# Designing a minibinder against an HNH domain protein

The target is an HNH domain-containing protein from Chloroflexota, possibly a single domain of it. Its site spans helices and loops, mixing charged and polar side chains with nonpolar patches.

Target sequence: MSRKNELRNQLYERDGTKCHYCGIEEKDFVPIWGEFYGGKKRGPTLEVDRKDNRRGHEIENCVLACAVCNNAKSDRFAYDEFRRSGNVIREIWQQRKAKPSQS

Starting 75-residue minibinder: MKIEIDLKLSDKEFKKEVDKVLKELEKLAKKHGLEKVFKHFKILIMRPVEDNHKKLAVKYLNDLAKKLEEKIKKQ

Modelled complex:
């Protein structure tokens, strides 16, 4: 718990407040989190993801990821595989930002 | 508005100052029907408070205040 909190703070210092895969800012994820999860499960805060699940939580093996990307990648995709998926998700967020109102 | 909290406070005193600001922002949010915005941002703010990341907590407090001001202005 406290070692992961320390790691999380180090990652924020190193990488800032955006998802490594899709690039969304943590604060911009708030409305998406509300729509996607309904406020029930995961929060809007970035999560620590291990790039290589066979390694430990060394800072070089870790990035910050939003709940959408972290859940989608899970332990089922290699880091290099999911990087491409993150790019597509980034494009989708950018499209939504350009057209924020939906009737 | 701009929120400044002394980062040299003890963790306990810092949290108390954050809680005071959050109570004021909650009152403002309730007055204007923005309770959901407040509740979502409170989660975002309290994570760095509990992680002792004071600078990020203050940044997010200011982000909330700015968001509330923007939405109130649009009303």
């Amino acid at each position: 718990m406290s070692r992961k909190n320390e790691l999380r703070n180090q990652l924020y210092e190193r990488d800032g407040t955006k998802c490594h895969y899709c690039g969304i800012e943590e604060k911009d994820f708030v409305p998406i989190w509300g729509e996607f999860y309904g406020g029930k499960k995961r929060g809007p805060t970035l999560e620590v993801d291990r790039k290589d699940n066979r390694r430990g939580h060394e800072i070089e093996n870790c990035v910050l990821a939003c709940a959408v990307c972290n859940n989608a990648k899970s332990d089922r995709f290699a880091y290099d595989e999911f990087r491409r998926s993150g790019n597509v998700i980034r494009e989708i967020w950018q499209q939504r930002k350009a057209k924020p109102s939906q009737s | 508005m701009k929120i400044e909290i002394d980062l040299k406070l003890s963790d306990k005193e810092f949290k108390k100052e954050v809680d005071k600001v959050l109570k004021e922002l909650e009152k403002l949010a309730k007055k204007h029907g923005l309770e959901k915005v407040f509740k979502h941002f409170k989660i975002l703010i309290m994570r760095p408070v509990e992680d002792n990341h004071k600078k990020l907590a203050v940044k997010y407090l200011n982000d909330l205040a700015k968001k509330l001001e923007e939405k109130i202005k649009k009303q």

All structures, and whether each change helps or harms binding, are computed predictions without experimental confirmation. Each design mutates the current lead, the best binder so far, which is initially the starting sequence.

## p.Ile43Val, p.Arg47Tyr, p.Tyr60Phe, p.Asp63Tyr

What do these mutations in binder helices 2 and 3 do?

Predicted affinity decreases sharply. In the lead, Ile43 and Arg47 rest against target Pro44 and Thr45, while Tyr60 hydrogen-bonds to target Glu26. Phenylalanine lacks the hydroxyl for that bond, but the mutant cannot be placed reliably, so the cause is uncertain.

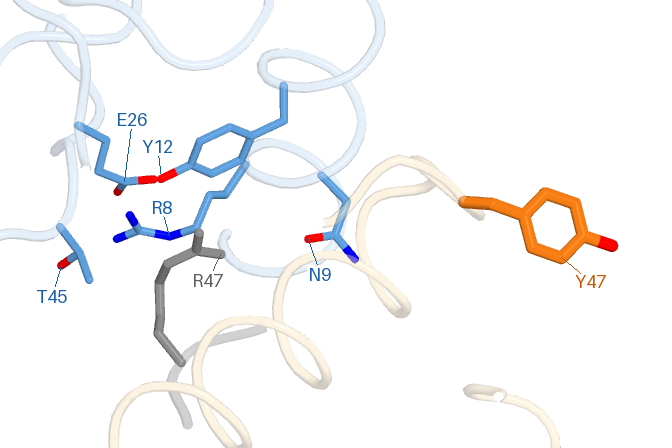
The p.Arg47Tyr mutation is overlaid on the earlier pose, with the old side chain gray, the new one orange and target residues, including Arg8 and Thr45, blue. Here and below, any dashes link polar atoms that lie close in one sampled model; the text goes by what most predictions agree on, which may be fewer bonds.

## p.Leu44Gln, p.Arg47Ile, p.Asp51Asn, p.His53Asn

How does this reworking of helix 2 and the following loop fare?

It is predicted to destabilize the complex greatly, leaving no dependable pose. Neutral asparagine cannot keep Asp51's salt bridge to target Arg8, and glutamine may poorly replace Leu44 against target Glu26 and Lys27.

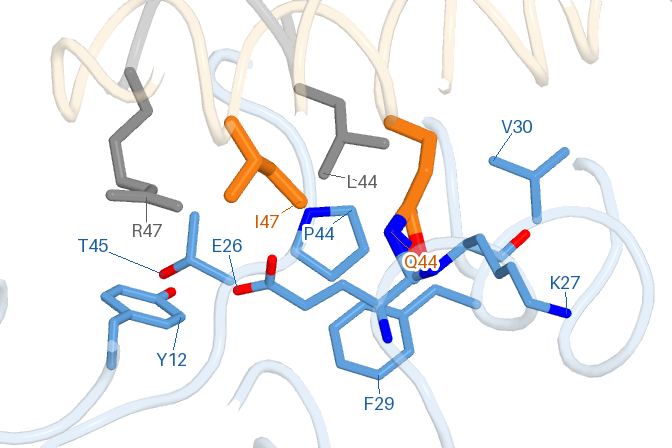
Here p.Arg47Ile and p.Leu44Gln appear with target Glu26, Lys27 and Thr45.

## p.Arg47Val, p.His53Arg, p.Asp63Tyr

What if arginine leaves helix 2 and enters the loop, while helix 3 gains tyrosine?

Predicted binding is much weaker. The mutations replace Arg47, which meets target Thr45, and His53, which hydrogen-bonds to target Glu13. Without a trustworthy pose, the new contacts are unknown.

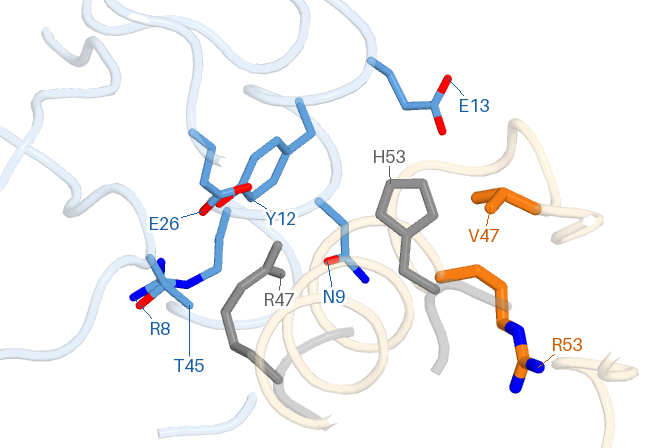
Overlaid on the earlier pose, p.His53Arg and p.Arg47Val appear with target Asn9, Glu13 and Thr45.

## p.Ile43Val, p.Leu56Ser, p.Asp63Ala

What follows from shrinking these three side chains?

This is predicted to impair binding severely, and no clear docking emerges. The lead's Ile43 and Leu56 lie against target Pro44 and Tyr12, so lost nonpolar packing is a plausible cause.

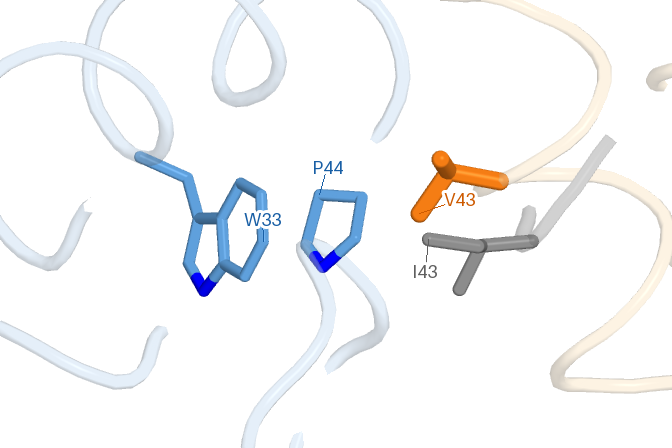
The p.Ile43Val mutation is shown with target Trp33 and Pro44.

## p.Glu24Lys, p.His53Asn, p.Lys74Gln

How does a loop asparagine fare alongside two mutations outside the interface?

Predicted affinity increases, and all three carry forward into the new lead. Binder Asn53 stays against target Asn9 but gives up histidine's hydrogen bond to target Glu13. Binder positions 24 and 74 have no lasting contacts before or after, so the contacts leave the gain unexplained.

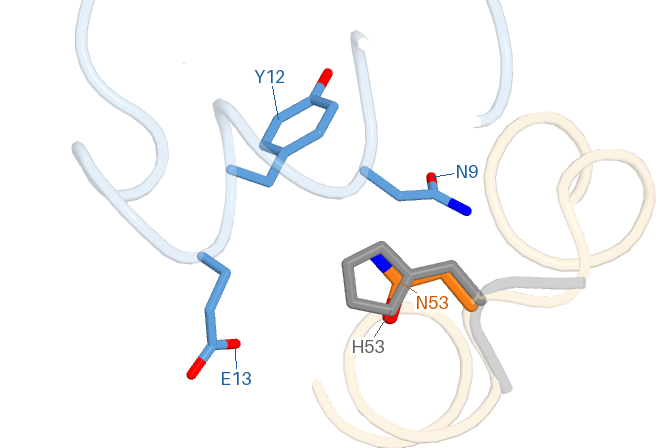
Target Asn9, Tyr12 and Glu13 accompany p.His53Asn.

## p.Ile43Val, p.Asn53Ile, p.Tyr60Met

What do these nonpolar replacements bring?

They are predicted to destabilize the complex greatly, and the binder's placement becomes uncertain. Methionine cannot reproduce Tyr60's hydroxyl bond to target Glu26, and isoleucine may be a poor neighbor for the target's polar Asn9.

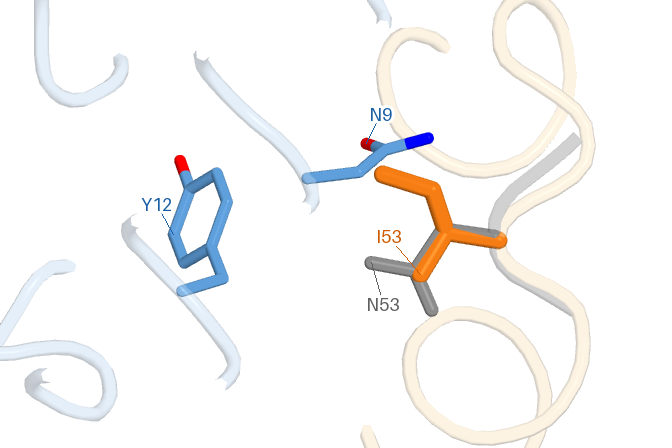
Overlaid on the earlier pose, p.Asn53Ile appears with target Asn9 and Tyr12.

## p.Lys36Arg, p.Leu44Asn, p.Arg47Asn, p.Asp51Asn

What happens when helix 2 takes an arginine and three asparagines?

Predicted affinity decreases steeply, with no reliable pose. In the current lead, Arg47 and Asp51 form salt bridges with target Glu47 and Arg8, while Leu44 covers target Glu26, Lys27 and Val30. Short, neutral asparagines probably cannot fill those roles.

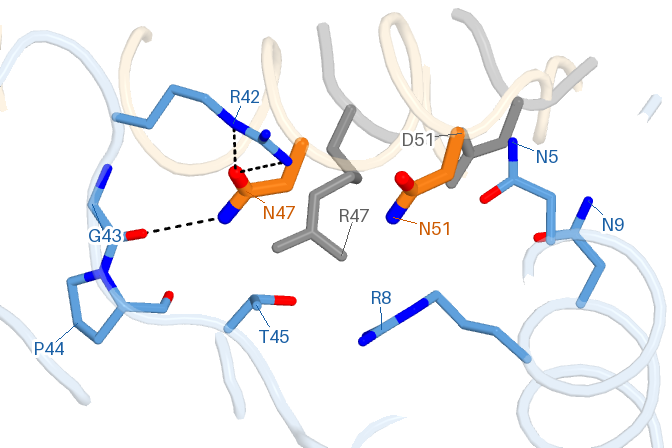
Here p.Arg47Asn and p.Asp51Asn appear with target Asn5, Arg8 and Thr45.

## p.Asn53Leu

What does leucine alone do in the loop?

Predicted binding is far weaker. Leucine still touches target Asn9, but binder Asp51 loses its backbone hydrogen bond to that residue. This suggests that Asn53 supports a local backbone shape that leucine disturbs.

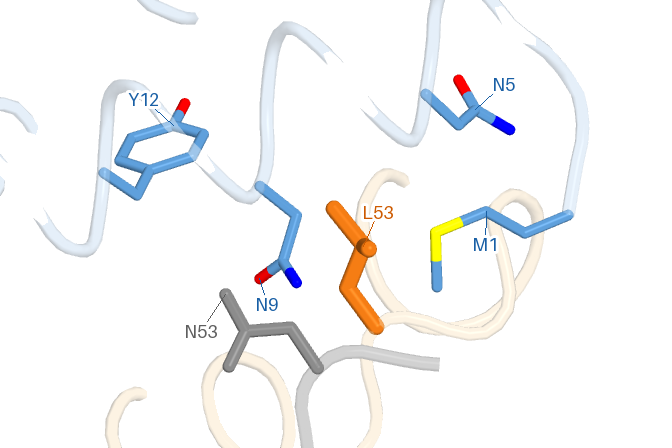
Target Met1, Asn5, Asn9 and Tyr12 accompany p.Asn53Leu.

## p.Ile43Tyr, p.Asp51Asn, p.Asn53Glu

What if position 43 becomes aromatic and a negative charge moves into the loop?

The combination is predicted to impair binding. In a shifted pose, binder Tyr43 reaches target Trp33, but His40 leaves target Pro31. Binder Asn51 lacks the salt bridge to target Arg8, and Glu53 only grazes target Asn9. These losses may outweigh the added packing.

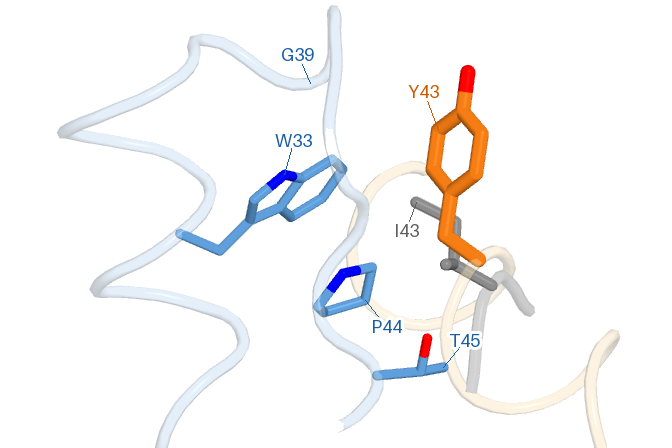
The p.Ile43Tyr mutation is shown with target Trp33 and Pro44.

## p.Lys36Val, p.Ile43Met, p.Asp51Glu, p.Asn53His

How does restoring histidine work alongside three helix 2 mutations?

Predicted affinity decreases. Binder His53 regains its hydrogen bond to target Glu13, and Glu51 keeps aspartate's contacts. However, Met43 trades target Pro44 for Trp33, and Val36 loses a faint contact with target Glu35. No single cause is isolated.

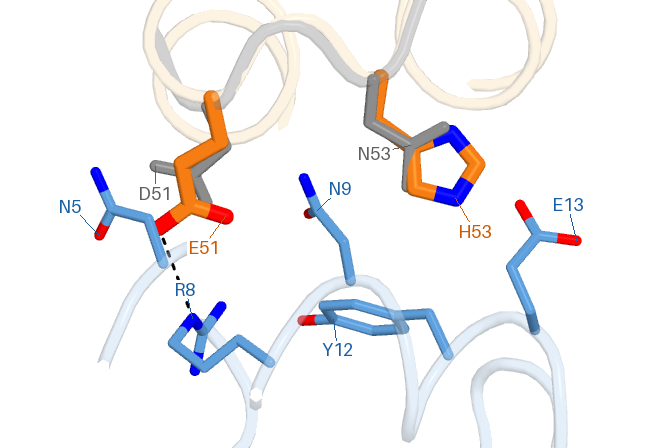
Here p.Asp51Glu and p.Asn53His appear with target Arg8, Asn9 and Glu13.

## p.His40Val

Does swapping this helix 2 ring for valine matter?

Predicted binding is essentially unchanged, so the lead keeps histidine. Both side chains rest on target Val30 and Pro31, suggesting that this nonpolar patch does not need histidine's polar groups.

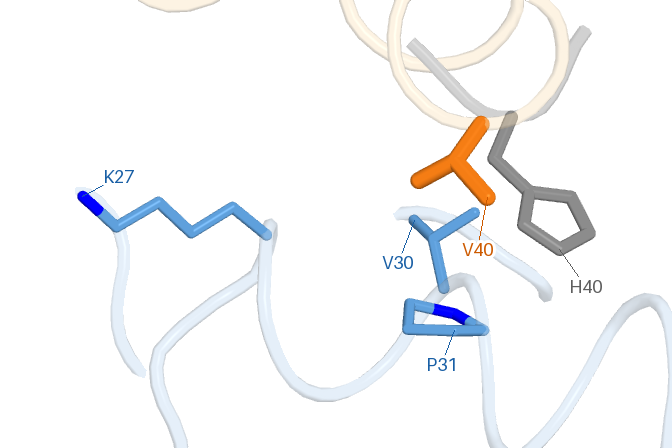
Target Lys27, Val30 and Pro31 accompany p.His40Val.

## p.Ile43Phe, p.Leu56Tyr, p.Asp63Glu

What follows from enlarging these three side chains?

The change is predicted to destabilize the complex. Binder Phe43 adds contacts with target Trp33 and Gly43, and Tyr56 hydrogen-bonds to the backbone of target Tyr12. Yet binder His40 loses target Pro31, so the extra bulk may disturb the fit elsewhere.

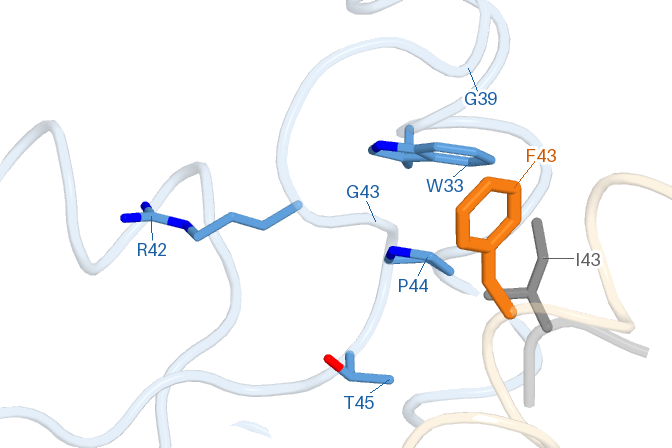
The p.Ile43Phe mutation is shown with target Trp33, Gly43 and Pro44.

## p.Pro48Ala

What happens when alanine replaces proline in helix 2?

Predicted binding is stronger, and this design becomes the current lead. Neither residue steadily touches the target, but binder Phe41 now meets target Lys27, while Tyr60 loses its packing against target Glu26. Proline cannot donate a helical backbone hydrogen bond, so alanine may let the helix settle more favorably.

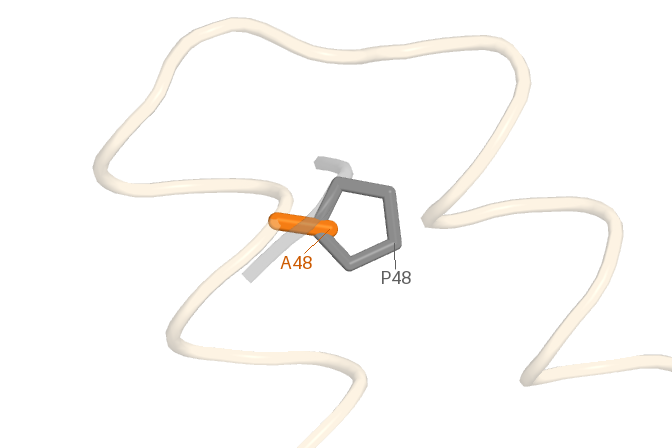
The p.Pro48Ala mutation is shown with no target residue near enough to draw.

## p.Phe41Asp, p.Ile43Val, p.Lys59Gln, p.Asp63Trp

How does this set fare, with one aromatic residue removed and another added?

Predicted affinity decreases. Binder Trp63 leans on target Lys27, and Lys36 gains a salt bridge to target Glu35, but Asp41 scarcely reaches that target lysine. Losing phenylalanine's broad surface may cost more than the new contacts return.

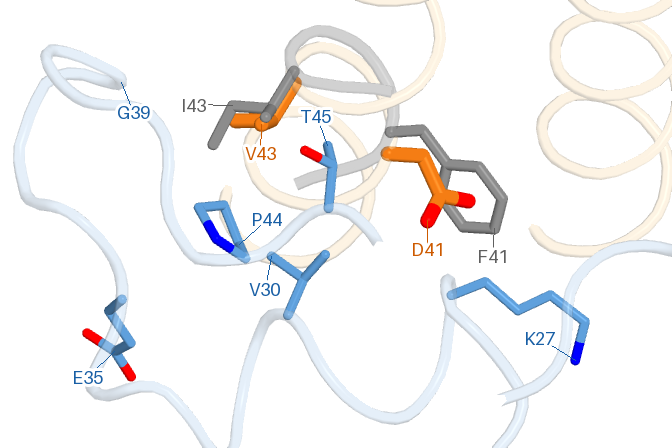
Here p.Ile43Val and p.Phe41Asp appear with target Lys27, Val30 and Pro44.

## p.Ile43Met, p.Leu44Trp, p.Lys59Asp

What do two helix 2 replacements and a helix 3 charge reversal produce?

They are predicted to impair binding severely, and no credible pose remains. Binder Leu44 fits against target Glu26, Lys27 and Val30, where tryptophan may be too bulky, though the other mutations could contribute.

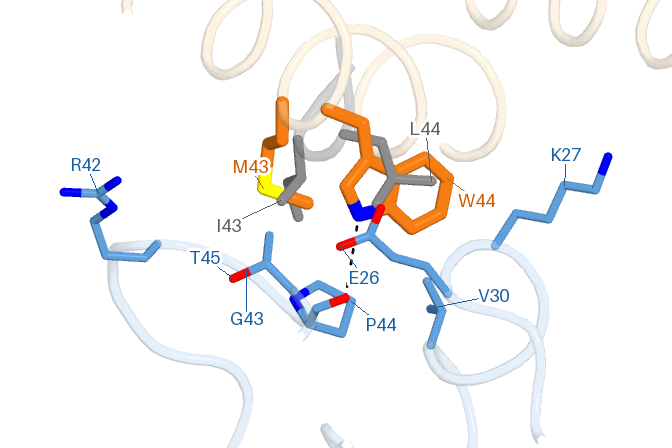
Target Glu26, Lys27, Val30 and Pro44 accompany p.Leu44Trp and p.Ile43Met.

## p.Lys23Arg, p.Asp51Tyr, p.Asn52Gln, p.Lys67Glu

What if positions 51 and 52 grow while two residues outside the interface change?

The set is predicted to stabilize the complex, and all four mutations enter the lead. Binder Tyr51 gives up the salt bridge but lies against target Asn5, Arg8 and Tyr12, keeps the backbone bond to target Asn9 and hydrogen-bonds to target Thr45. Binder Gln52 meets target Met1, while Arg47 loses both its bond to target Thr45 and its closeness to the target's like-charged Arg8. Broader packing and less repulsion may explain the gain, though no mutation is tested alone.

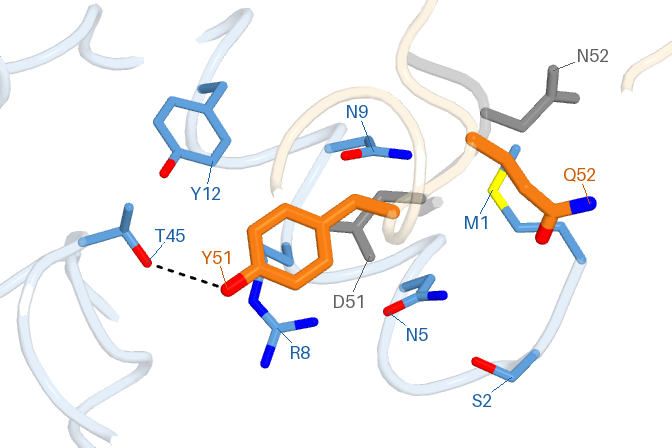
Here p.Asp51Tyr and p.Asn52Gln appear with target Met1, Arg8, Tyr12 and Thr45.

## p.His40Phe, p.Leu44Val, p.Tyr51Glu, p.Tyr60Phe

How do these four interface mutations fare together?

Predicted binding is much weaker. The pose shifts, taking binder positions 40 and 44 off target Val30. Binder Glu51 restores the salt bridge to target Arg8 but loses target Tyr12 and Thr45, and Arg47 again approaches that target arginine. Binder Phe60 cannot hydrogen-bond to target Glu26. Several of these changes probably contribute.

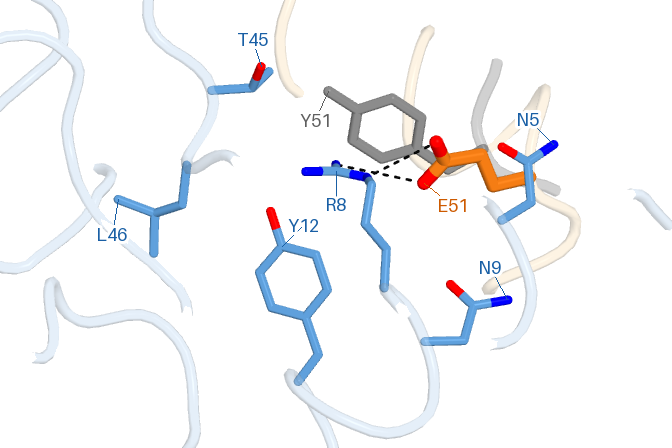
Target Arg8, Tyr12 and Thr45 accompany p.Tyr51Glu.

## What this target wants

The best design carries p.Lys23Arg, p.Glu24Lys, p.Pro48Ala, p.Asp51Tyr, p.Asn52Gln, p.His53Asn, p.Lys67Glu and p.Lys74Gln. Its predicted binding is far stronger than the starting design's, and its interface is modelled with confidence.

Final sequence: MKIEIDLKLSDKEFKKEVDKVLRKLEKLAKKHGLEKVFKHFKILIMRAVEYQNKKLAVKYLNDLAKELEEKIKQQ

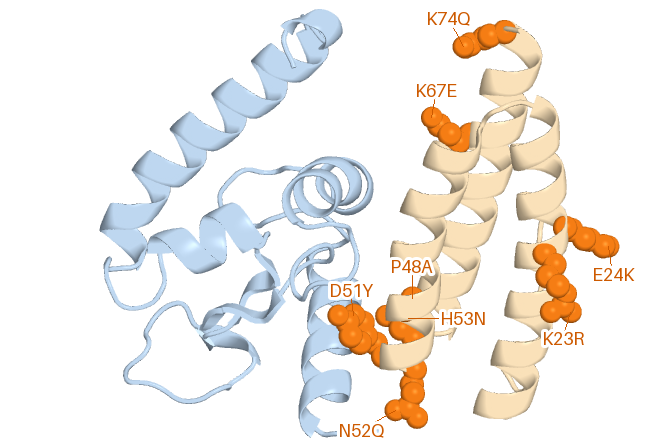
The final complex shows the target in pale blue and the binder in pale orange, with side chains that differ from the start as orange spheres.

The predictions favor an interface carried by binder helix 2. Its Phe41, Ile43 and Leu44 supply nonpolar packing across target Glu26, Lys27, Val30 and Pro44, while histidine or valine at position 40 covers target Val30 and Pro31. Alanine is preferred to proline at position 48. Binder Arg47 rests on target Thr45, and Tyr51 offers a ring for target Asn5, Arg8 and Tyr12, plus hydrogen bonds to target Asn9 and Thr45.

Around that helix, the favored design places Leu56 on target Tyr12 and Gln52 on target Met1. Binder Asn53 and Tyr60 hydrogen-bond to target Asn9 and Glu26, and binder Lys36 and Lys55 form salt bridges with target Glu35 and Glu13.

The predictions most clearly disfavor leucine at binder position 53. They also argue against replacing Ile43, Leu44, Arg47 or Tyr60, although that evidence comes only from combined mutations.